# Reshaping an antibody Fv against the toxin HicA

Target, toxin HicA from Dehalococcoides: MSIEKLINQIKANPNKVTEADCDKLLIASGYELRRSAGSHKVYHKANSMPITIISPKSSKYVRPEYVERMTKMLKLGE

Starting antibody Fv: VH: QVKLVESGGGVVQPGRSLRLSCEASGFTFSDYGMHWVRQAPGKGLEWVAVIEDDAKYTYYADSVKGRFTISRDNSKNTVFMQMDSLRAEDTAVYYCHRSPPDDSLIFDYWGQGTLVTVSS VL: DIQMTQSPSTLSASVGDRVTITCRASQSISSFLAWYQQKAGKAPKLLIYKASTLQSGVPSRFSGSGSETDFTLTISSLQPDDVATYYCQQGFDGPPTFGQGTKVEIK

In silico complex, binder last:
């Protein structure tokens, strides 16, 4: 799937975004995955604030407020 | 109990340098990103810089880019800020603080602060 | 950068009063807002994060509400120990930014 198509899908339904979706987009945006604690994933990029992705244990989807923050921090649309 | 102790503040002339230190205890320091925030006398809070848990990633407020350098030594549980080319507008109490491993933009514990005064 | 604007700048109230402080973001920050209490001569202390989640050890008389751009910190019954300056802070985008503060005093 192209990054552009992935971006459009994430913006269209932030409630159905997986960790794999976020990882693909963040890596394509120049971020590197860094481990922190438990089910939390923190991504780093030089000269940028870190981006945190959180997935509840009981769900394959990232919590939508973290998807929204990721989208805004990556400046996707606007 | 989480404890953060800043030091290295003082009075200096514009253009000079200072090095701030913040010693941490009561938690696994290497799991936490560390930040500096400053407060000019009688003013509000301004975020200054962050260094991630592994020291590889840093980010600075525009007002200090190129002049300030944040670093850390996880073996000494200490975060540092080298402040070069100091200006009067850098006069403030400087607080170090940690953020939780799962959200580096929340500042759950702060040190007591160290005062930097830049005056001619 | 996202600008955070607090209201009022200073608030005087009696012990037992309900106190409300507002914070407005210049753009939506979803629920990524924190409230801090700073007593004179001390470092700030986290009270509330994610707009409405109380930090451990914070008295239940403190509560937070709001989302998107408009947020409120409420002290249900003001106590002498609550005399402080309160700051909101967004953690949504760009560098974290703080409101200018609200000083709460006892009449």
């Amino acid at each position: 799937m192209s990054i552009e198509k992935l971006i459009n899908q994430i913006k269209a339904n932030p409630n159905k975004v997986t960790e794999a979706d976020c990882d693909k987009l963040l890596i394509a945006s120049g971020y590197e995955l860094r481990r922190s604690a438990g089910s939390h994933k923190v991504y780093h990029k030089a000269n940028s604030m870190p981006i945190t992705i959180i997935s509840p244990k009981s769900s394959k989807y990232v919590r939508p407020e973290y998807v929204e923050r990721m989208t805004k921090m990556l400046k996707l649309g606007e | 109990q989480v404890k953060l102790v800043e030091s290295g503040g003082g009075v200096v002339q514009p253009g000079r340098s200072l090095r701030l230190s913040c010693e941490a205890s009561g938690f696994t320091f290497s799991d936490y990103g560390m930040h500096w925030v400053r407060q000019a006398p009688g003013k509000g809070l301004e975020w200054v810089a962050v260094i991630e848990d592994d020291a590889k990633y840093t980010y600075y407020a525009d007002s200090v880019k190129g002049r300030f350098t944040i670093s850390r030594d996880n073996s000494k549980n200490t975060v540092f800020m080298q402040m070069d080319s100091l200006r009067a507008e850098d006069t403030a109490v400087y607080y170090c603080h940690r953020s939780p491993p799962d959200d580096s933009l929340i500042f759950d514990y702060w040190g007591q602060g160290t005062l930097v005064t830049v005056s001619s | 950068d996202i600008q955070m604007t607090q209201s009022p700048s200073t608030l005087s109230a009696s012990v037992g009063d309900r106190v409300t402080i507002t914070c407005r973001a210049s753009q939506s920050i979803s629920s990524f807002l924190a409230w801090y209490q700073q007593k004179a001569g001390k470092a700030p202390k986290l009270l509330i994060y994610k707009a409405s989640t109380l930090q451990s050890g914070v008295p239940s008389r403190f509560s937070g509400s709001g989302s998107e751009t408009d947020f409120t910190l409420t002290i249900s019954s003001l106590q002498p120990d609550d005399v402080a300056t309160y700051y909101c802070q967004q953690g949504f985008d760009g560098p974290p930014t703080f409101g200018q503060g609200t000083k709460v005093e006892i009449k």

The site spans a strand surface bearing Glu32, Arg34, Arg35 and His44, a loop running from Lys45 to Pro50, and a helical face bearing Arg69 and Lys72. The heavy chain mainly faces the strands and loop, and the light chain faces the helix. Antibody numbering is sequential along each chain.

All structures and binding effects here come from computational prediction, not measurement. Each mutant is built from, and compared with, the best design so far, called the reference.

## Light-chain p.Phe92Asn

This change in CDR-L3 is predicted to diminish binding. Phe92 lies against target Glu68, Arg69 and Lys72, whose side chains offer hydrocarbon stretches for a ring to cover. Small, polar asparagine probably cannot do that job, although the mutant yields no reliable pose to inspect.

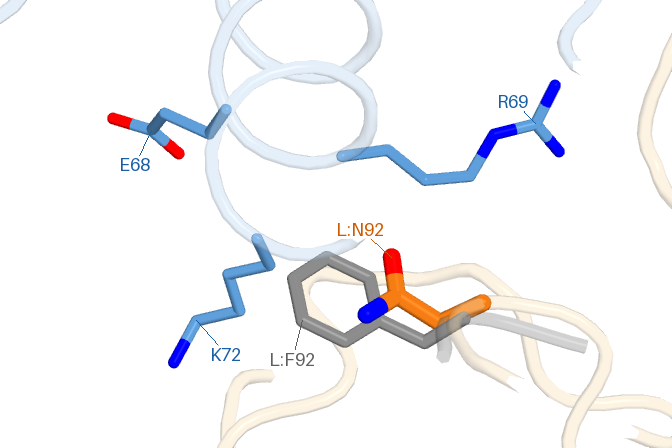
Light-chain p.Phe92Asn near target Glu68, Arg69 and Lys72, with the old side chain gray, the new one orange and target residues blue. These views use one predicted model apiece and draw its polar contacts as dashes; the text goes by what most predictions agree on, which may be fewer bonds.

## Heavy-chain p.Glu52Lys

Reversing this CDR-H2 charge also diminishes predicted binding. Glu52 rests against target His44 and Pro50, while the mutant cannot be placed with confidence. Repulsion between lysine and nearby target Arg34 is a plausible cause.

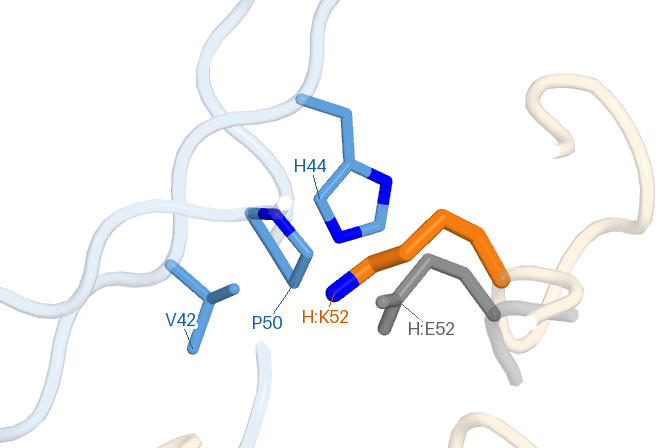
Heavy-chain p.Glu52Lys, superimposed on the reference pose, with target Val42, His44 and Pro50.

## Heavy-chain p.Tyr59Leu

Predicted binding is essentially unchanged. In CDR-H2, Tyr59 covers target Asn47, Ser48 and Met49, and leucine retains all but Ser48. A nonpolar side chain appears sufficient here, but the change offers no advantage and is not kept.

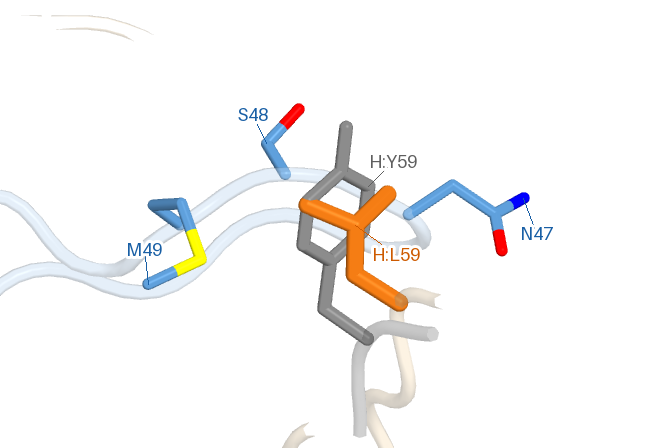
Heavy-chain p.Tyr59Leu beside target Asn47, Ser48 and Met49.

## Light-chain p.Phe92Leu

Leucine at this position is predicted to diminish binding. No dependable pose emerges to replace the Phe92 contacts with target Glu68, Arg69 and Lys72. Since leucine is nonpolar too, the ring's breadth and flatness probably matter.

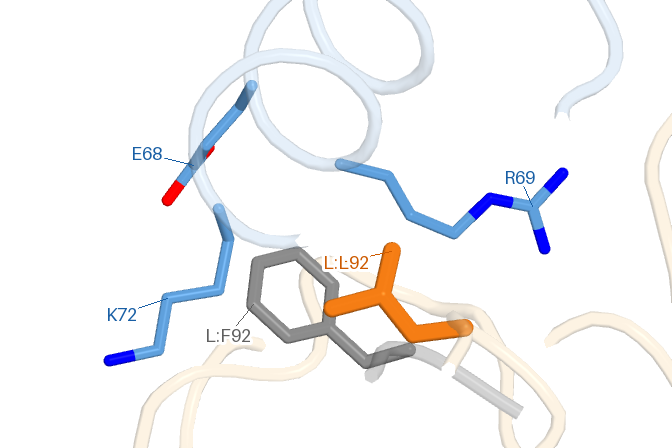
Light-chain p.Phe92Leu, superimposed on the reference pose, with target Glu68, Arg69 and Lys72.

## Heavy-chain p.Ser104Pro

This CDR-H3 change is predicted to boost binding. Serine only grazes target Pro50, whereas proline packs against it. Proline also restricts the backbone, which may hold the loop in a suitable shape. Elsewhere, heavy-chain Lys56 gains a salt bridge to target Glu32, and heavy-chain Asp102 loses its hydrogen bond to target His40. This mutant becomes the reference.

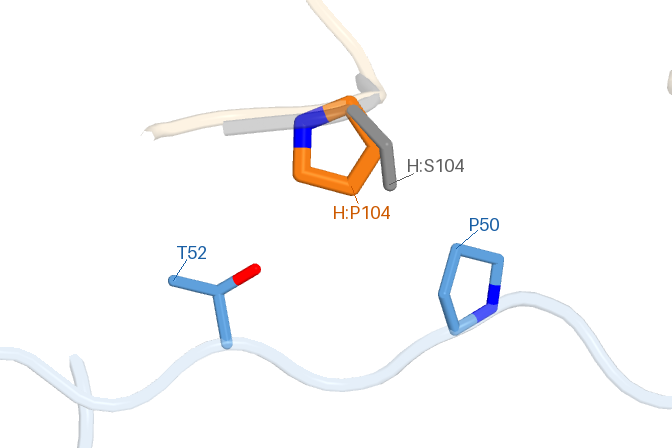
Heavy-chain p.Ser104Pro beside target Pro50 and Thr52.

## Heavy-chain p.Gly33Ile

A large boost in predicted binding follows this CDR-H1 change. Glycine makes no lasting target contact, but isoleucine reaches target His44, apparently filling empty space with nonpolar surface. Nearby, heavy-chain Glu52 gains a salt bridge to target Arg34 as heavy-chain Asp53 loses one. Ile33 is carried forward.

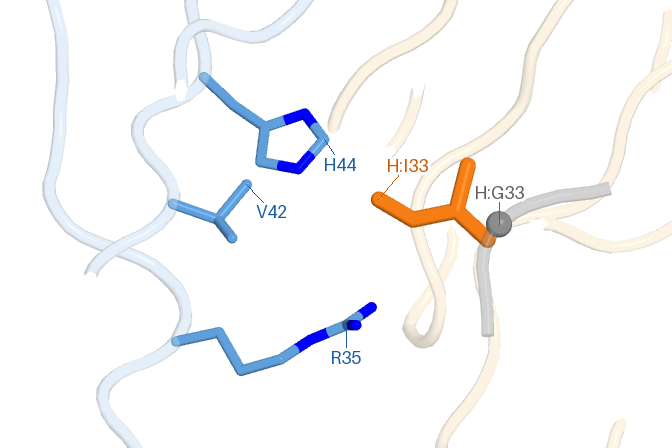
Heavy-chain p.Gly33Ile with target Arg35, Val42 and His44.

## Light-chain p.Gly91Asp

The mutant is predicted to bind less well than the reference. In CDR-L3, Gly91 hydrogen-bonds through its backbone to target Arg69. Aspartate preserves that bond and adds a salt bridge, but heavy-chain Asp103 loses its own bridge to the same arginine. The new charge thus seems merely to replace an existing partner. Heavy-chain Ile33 also loses contact with target His44.

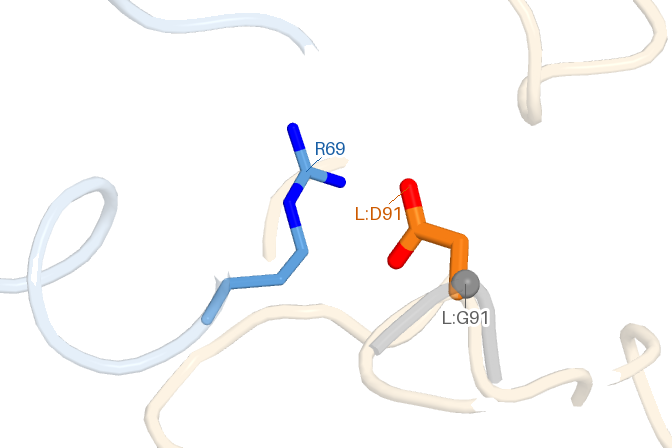
Light-chain p.Gly91Asp beside target Arg69.

## Light-chain p.Phe92Leu in the Ile33, Pro104 background

Repeated in the current reference, this change is predicted to diminish binding sharply. This time the contacts can be read: leucine touches target Arg69 and Lys72 but misses Glu68, which phenylalanine also covers. That supports the inference that this helical patch needs a broad side chain.

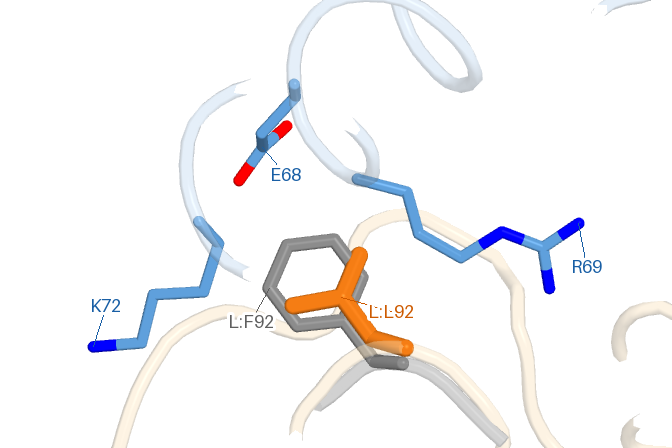
Light-chain p.Phe92Leu with target Glu68, Arg69 and Lys72.

## Light-chain p.Gly91Leu and p.Gly94Asn

Together, these CDR-L3 changes are predicted to boost binding. Leu91 retains glycine's backbone hydrogen bond to target Arg69. Where Gly94 merely brushes target Met49, Asn94 fits against Ser48 and hydrogen-bonds to both that serine and the Met49 backbone. An amide suits such a loop because it can donate and accept hydrogen bonds.

Heavy-chain His35 and Phe107 also come to touch target Met49, while heavy-chain Trp47 loses it. Neither change is tested alone, so the gain belongs to the pair, and both enter the reference.

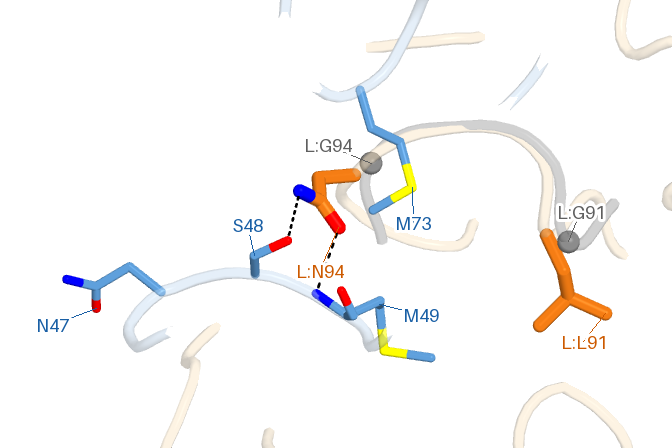
Light-chain p.Gly91Leu and p.Gly94Asn with target Asn47, Ser48, Met49 and Met73.

## Heavy-chain p.Tyr57Trp

Predicted binding falls steeply with this CDR-H2 change. Tyrosine hydrogen-bonds to target Glu32 and lies along His44, Lys45 and Ala46. Tryptophan spreads toward target Ser48, Met49 and Pro50, giving up Lys45 and the hydrogen bond. Heavy-chain Lys56 loses its bridge to Glu32 too, and heavy-chain Ile33 leaves His44. The wider contact apparently cannot repay these losses.

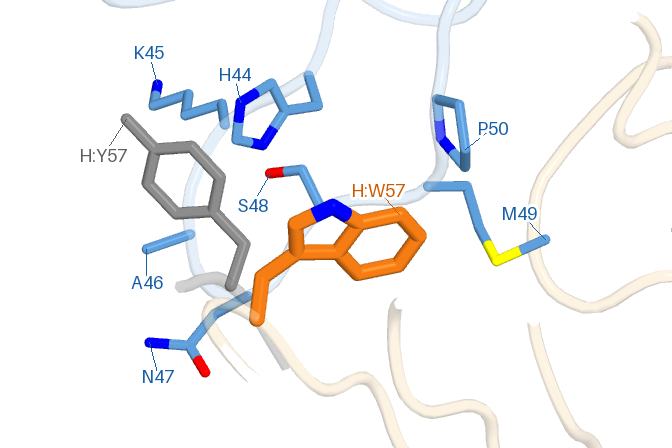
Heavy-chain p.Tyr57Trp with the target segment from His44 to Pro50.

## Heavy-chain p.Asp103Lys

This charge reversal in CDR-H3 is predicted to diminish binding greatly. In the current reference, Asp103 touches target His40, and lysine does the same, so the local contact does not explain the result. An added positive charge may be unwelcome on this arginine-rich surface. Farther away, heavy-chain Phe107 loses contact with target Met49.

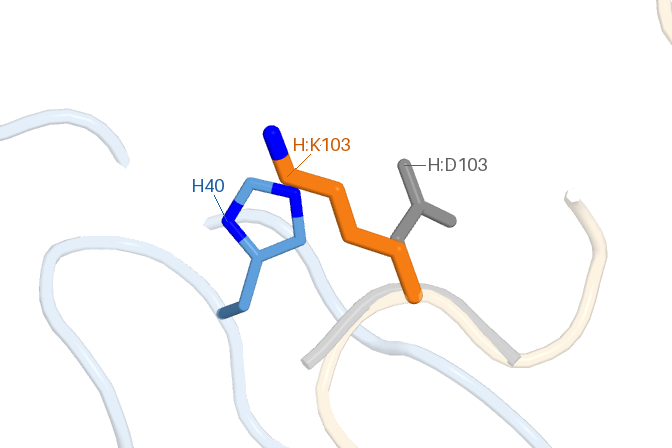
Heavy-chain p.Asp103Lys beside target His40.

## Heavy-chain p.Tyr57Phe and p.Leu105Met

The double mutant shows diminished predicted binding. Phe57 keeps tyrosine's packing on target His44, Lys45 and Ala46 and touches Glu32, but has no hydroxyl to bond with it. In CDR-H3, Leu105 now rests on target Arg69, whereas Met105 contacts target Met49 instead. The missing hydrogen bond echoes the tryptophan mutant, but either change could be responsible.

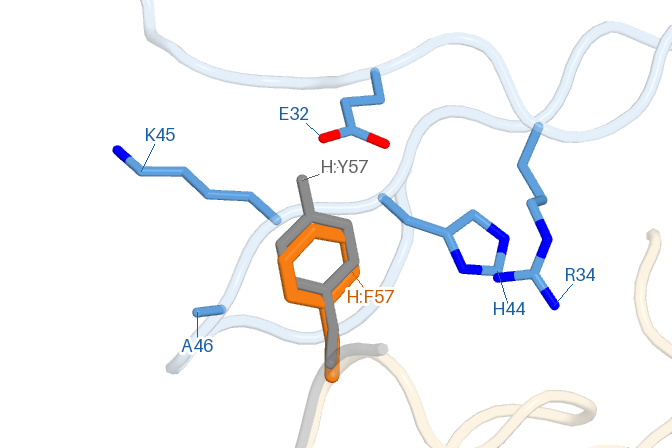
Heavy-chain p.Tyr57Phe with target Glu32, Arg34, His44, Lys45 and Ala46.

## Heavy-chain p.Leu105Val

Shortening this side chain is predicted to diminish binding. Valine, like leucine, packs against target Arg69, so the contacts offer no clear cause. Its branch close to the backbone may fit less comfortably, and light-chain Asn94 no longer packs against target Ser48.

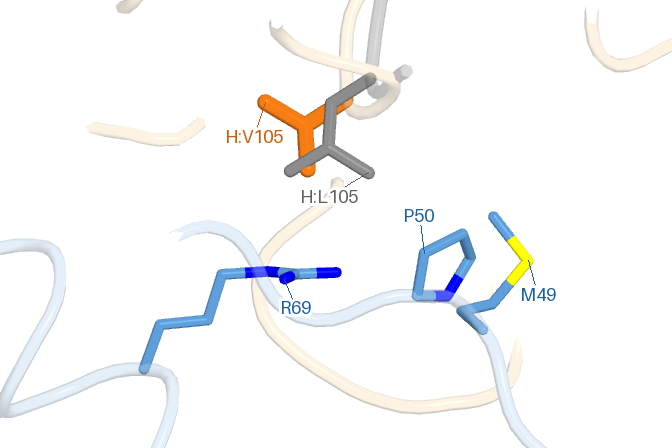
Heavy-chain p.Leu105Val with target Met49, Pro50 and Arg69.

## Heavy-chain p.Glu52Asp

The shorter acid is predicted to boost binding. Aspartate gives up glutamate's contact with target His44 but keeps the salt bridge to Arg34, and heavy-chain Asp53 now pairs with that arginine as well. Light-chain Asp93 also gains a bridge to target Lys75. Taken with the lysine mutant, this suggests that position 52 needs a negative charge, and that a compact one leaves room for its neighbors. Asp52 joins the reference.

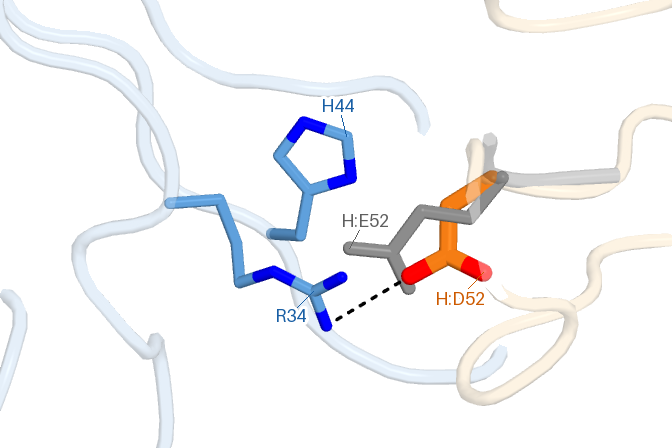
Heavy-chain p.Glu52Asp with target Arg34 and His44.

## Heavy-chain p.Asp31Trp and light-chain p.Asn94Val

This combination is predicted to diminish binding severely. At position 31 in CDR-H1, tryptophan only skims target Arg35, as aspartate does. Val94 packs against target Met49 but forfeits asparagine's hydrogen bonds to Ser48 and the Met49 backbone. Losing those bonds is a plausible cause, though the two changes are not separated and heavy-chain Ile33 also loses target His44.

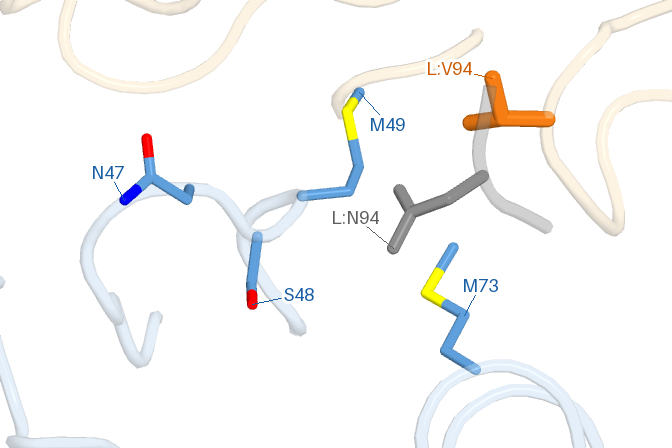
Light-chain p.Asn94Val with target Asn47, Ser48, Met49 and Met73.

## Heavy-chain p.Leu105Phe

An aromatic ring here brings a large drop in predicted binding. Leucine touches target Arg69, while phenylalanine also reaches Met49 and Met73. However, heavy-chain His35 and Phe107 lose Met49 as heavy-chain Trp47 and Val50 gain it. The ring probably disturbs the packing around that methionine. With valine also disfavored, this space seems to select for leucine's size and shape.

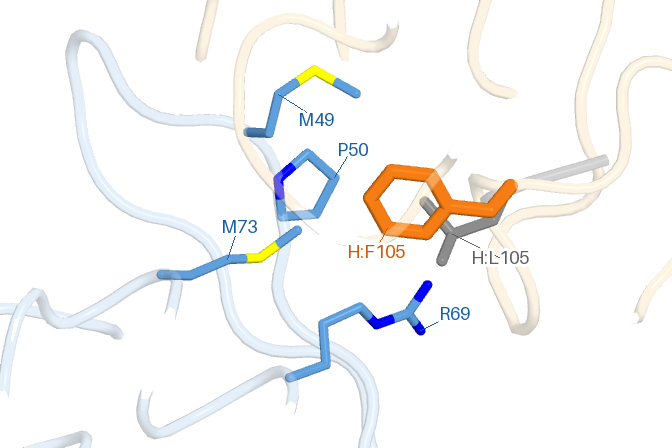
Heavy-chain p.Leu105Phe with target Met49, Pro50, Arg69 and Met73.

## Heavy-chain p.Pro101Trp and p.Pro104Trp

Replacing both CDR-H3 prolines is predicted to diminish binding markedly. Trp101 extends proline's contact with target Arg35 to Ser36, Ala37 and Val42. Trp104 abandons the proline's packing on target Val42 and Pro50 and scarcely reaches Thr52. The binding pose shifts, and heavy-chain Ile33, His35 and Lys56 lose target contacts. Added bulk and lost backbone restraint may both contribute, and neither position can be singled out.

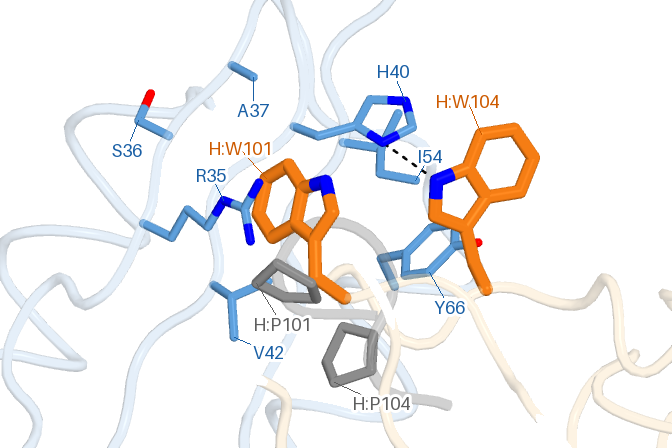
Heavy-chain p.Pro101Trp and p.Pro104Trp with target residues including Arg35, Ser36, Ala37, His40 and Val42.

## The resulting design

The best design carries heavy-chain p.Gly33Ile, p.Glu52Asp and p.Ser104Pro with light-chain p.Gly91Leu and p.Gly94Asn. It is predicted to bind far better than the starting Fv, and its interface is modelled with confidence.

Final sequence: VH: QVKLVESGGGVVQPGRSLRLSCEASGFTFSDYIMHWVRQAPGKGLEWVAVIDDDAKYTYYADSVKGRFTISRDNSKNTVFMQMDSLRAEDTAVYYCHRSPPDDPLIFDYWGQGTLVTVSS VL: DIQMTQSPSTLSASVGDRVTITCRASQSISSFLAWYQQKAGKAPKLLIYKASTLQSGVPSRFSGSGSETDFTLTISSLQPDDVATYYCQQLFDNPPTFGQGTKVEIK

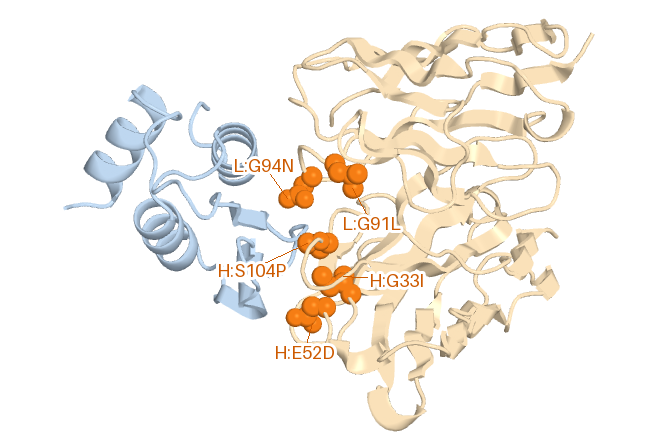
The whole final complex, with the target pale blue, the binder pale orange and side chains that differ from the start as orange spheres.

## What HicA wants from a binder

On the strands, the predictions favor acidic partners for the target's arginines: heavy-chain Asp52, Asp53 and Asp54 for Arg34, and Asp102 for Arg35. Compact nonpolar residues suit the surface alongside, with heavy-chain Ile33 on target His44 and Pro104 on target Val42 and Pro50. Heavy-chain Tyr57 supplies both a ring for target His44 through Ala46 and a hydroxyl for target Glu32.

At the target loop, the favored arrangement surrounds Met49 with heavy-chain His35, Tyr59 and Phe107 and light-chain Pro96, with leucine tolerated in place of Tyr59. Light-chain Asn94, introduced together with Leu91, provides hydrogen bonds to the loop. On the helix, the models favor the broad ring of light-chain Phe92 across target Glu68, Arg69 and Lys72, with heavy-chain Leu105 against Arg69.

The predictions argue against lysine at heavy-chain 52 or 103, an acid at light-chain 91, smaller residues at light-chain 92, and larger rings at heavy-chain 57 or in CDR-H3. They tend to favor changes that fill vacant space or refine a charge pair over those that gain contacts by displacing established ones.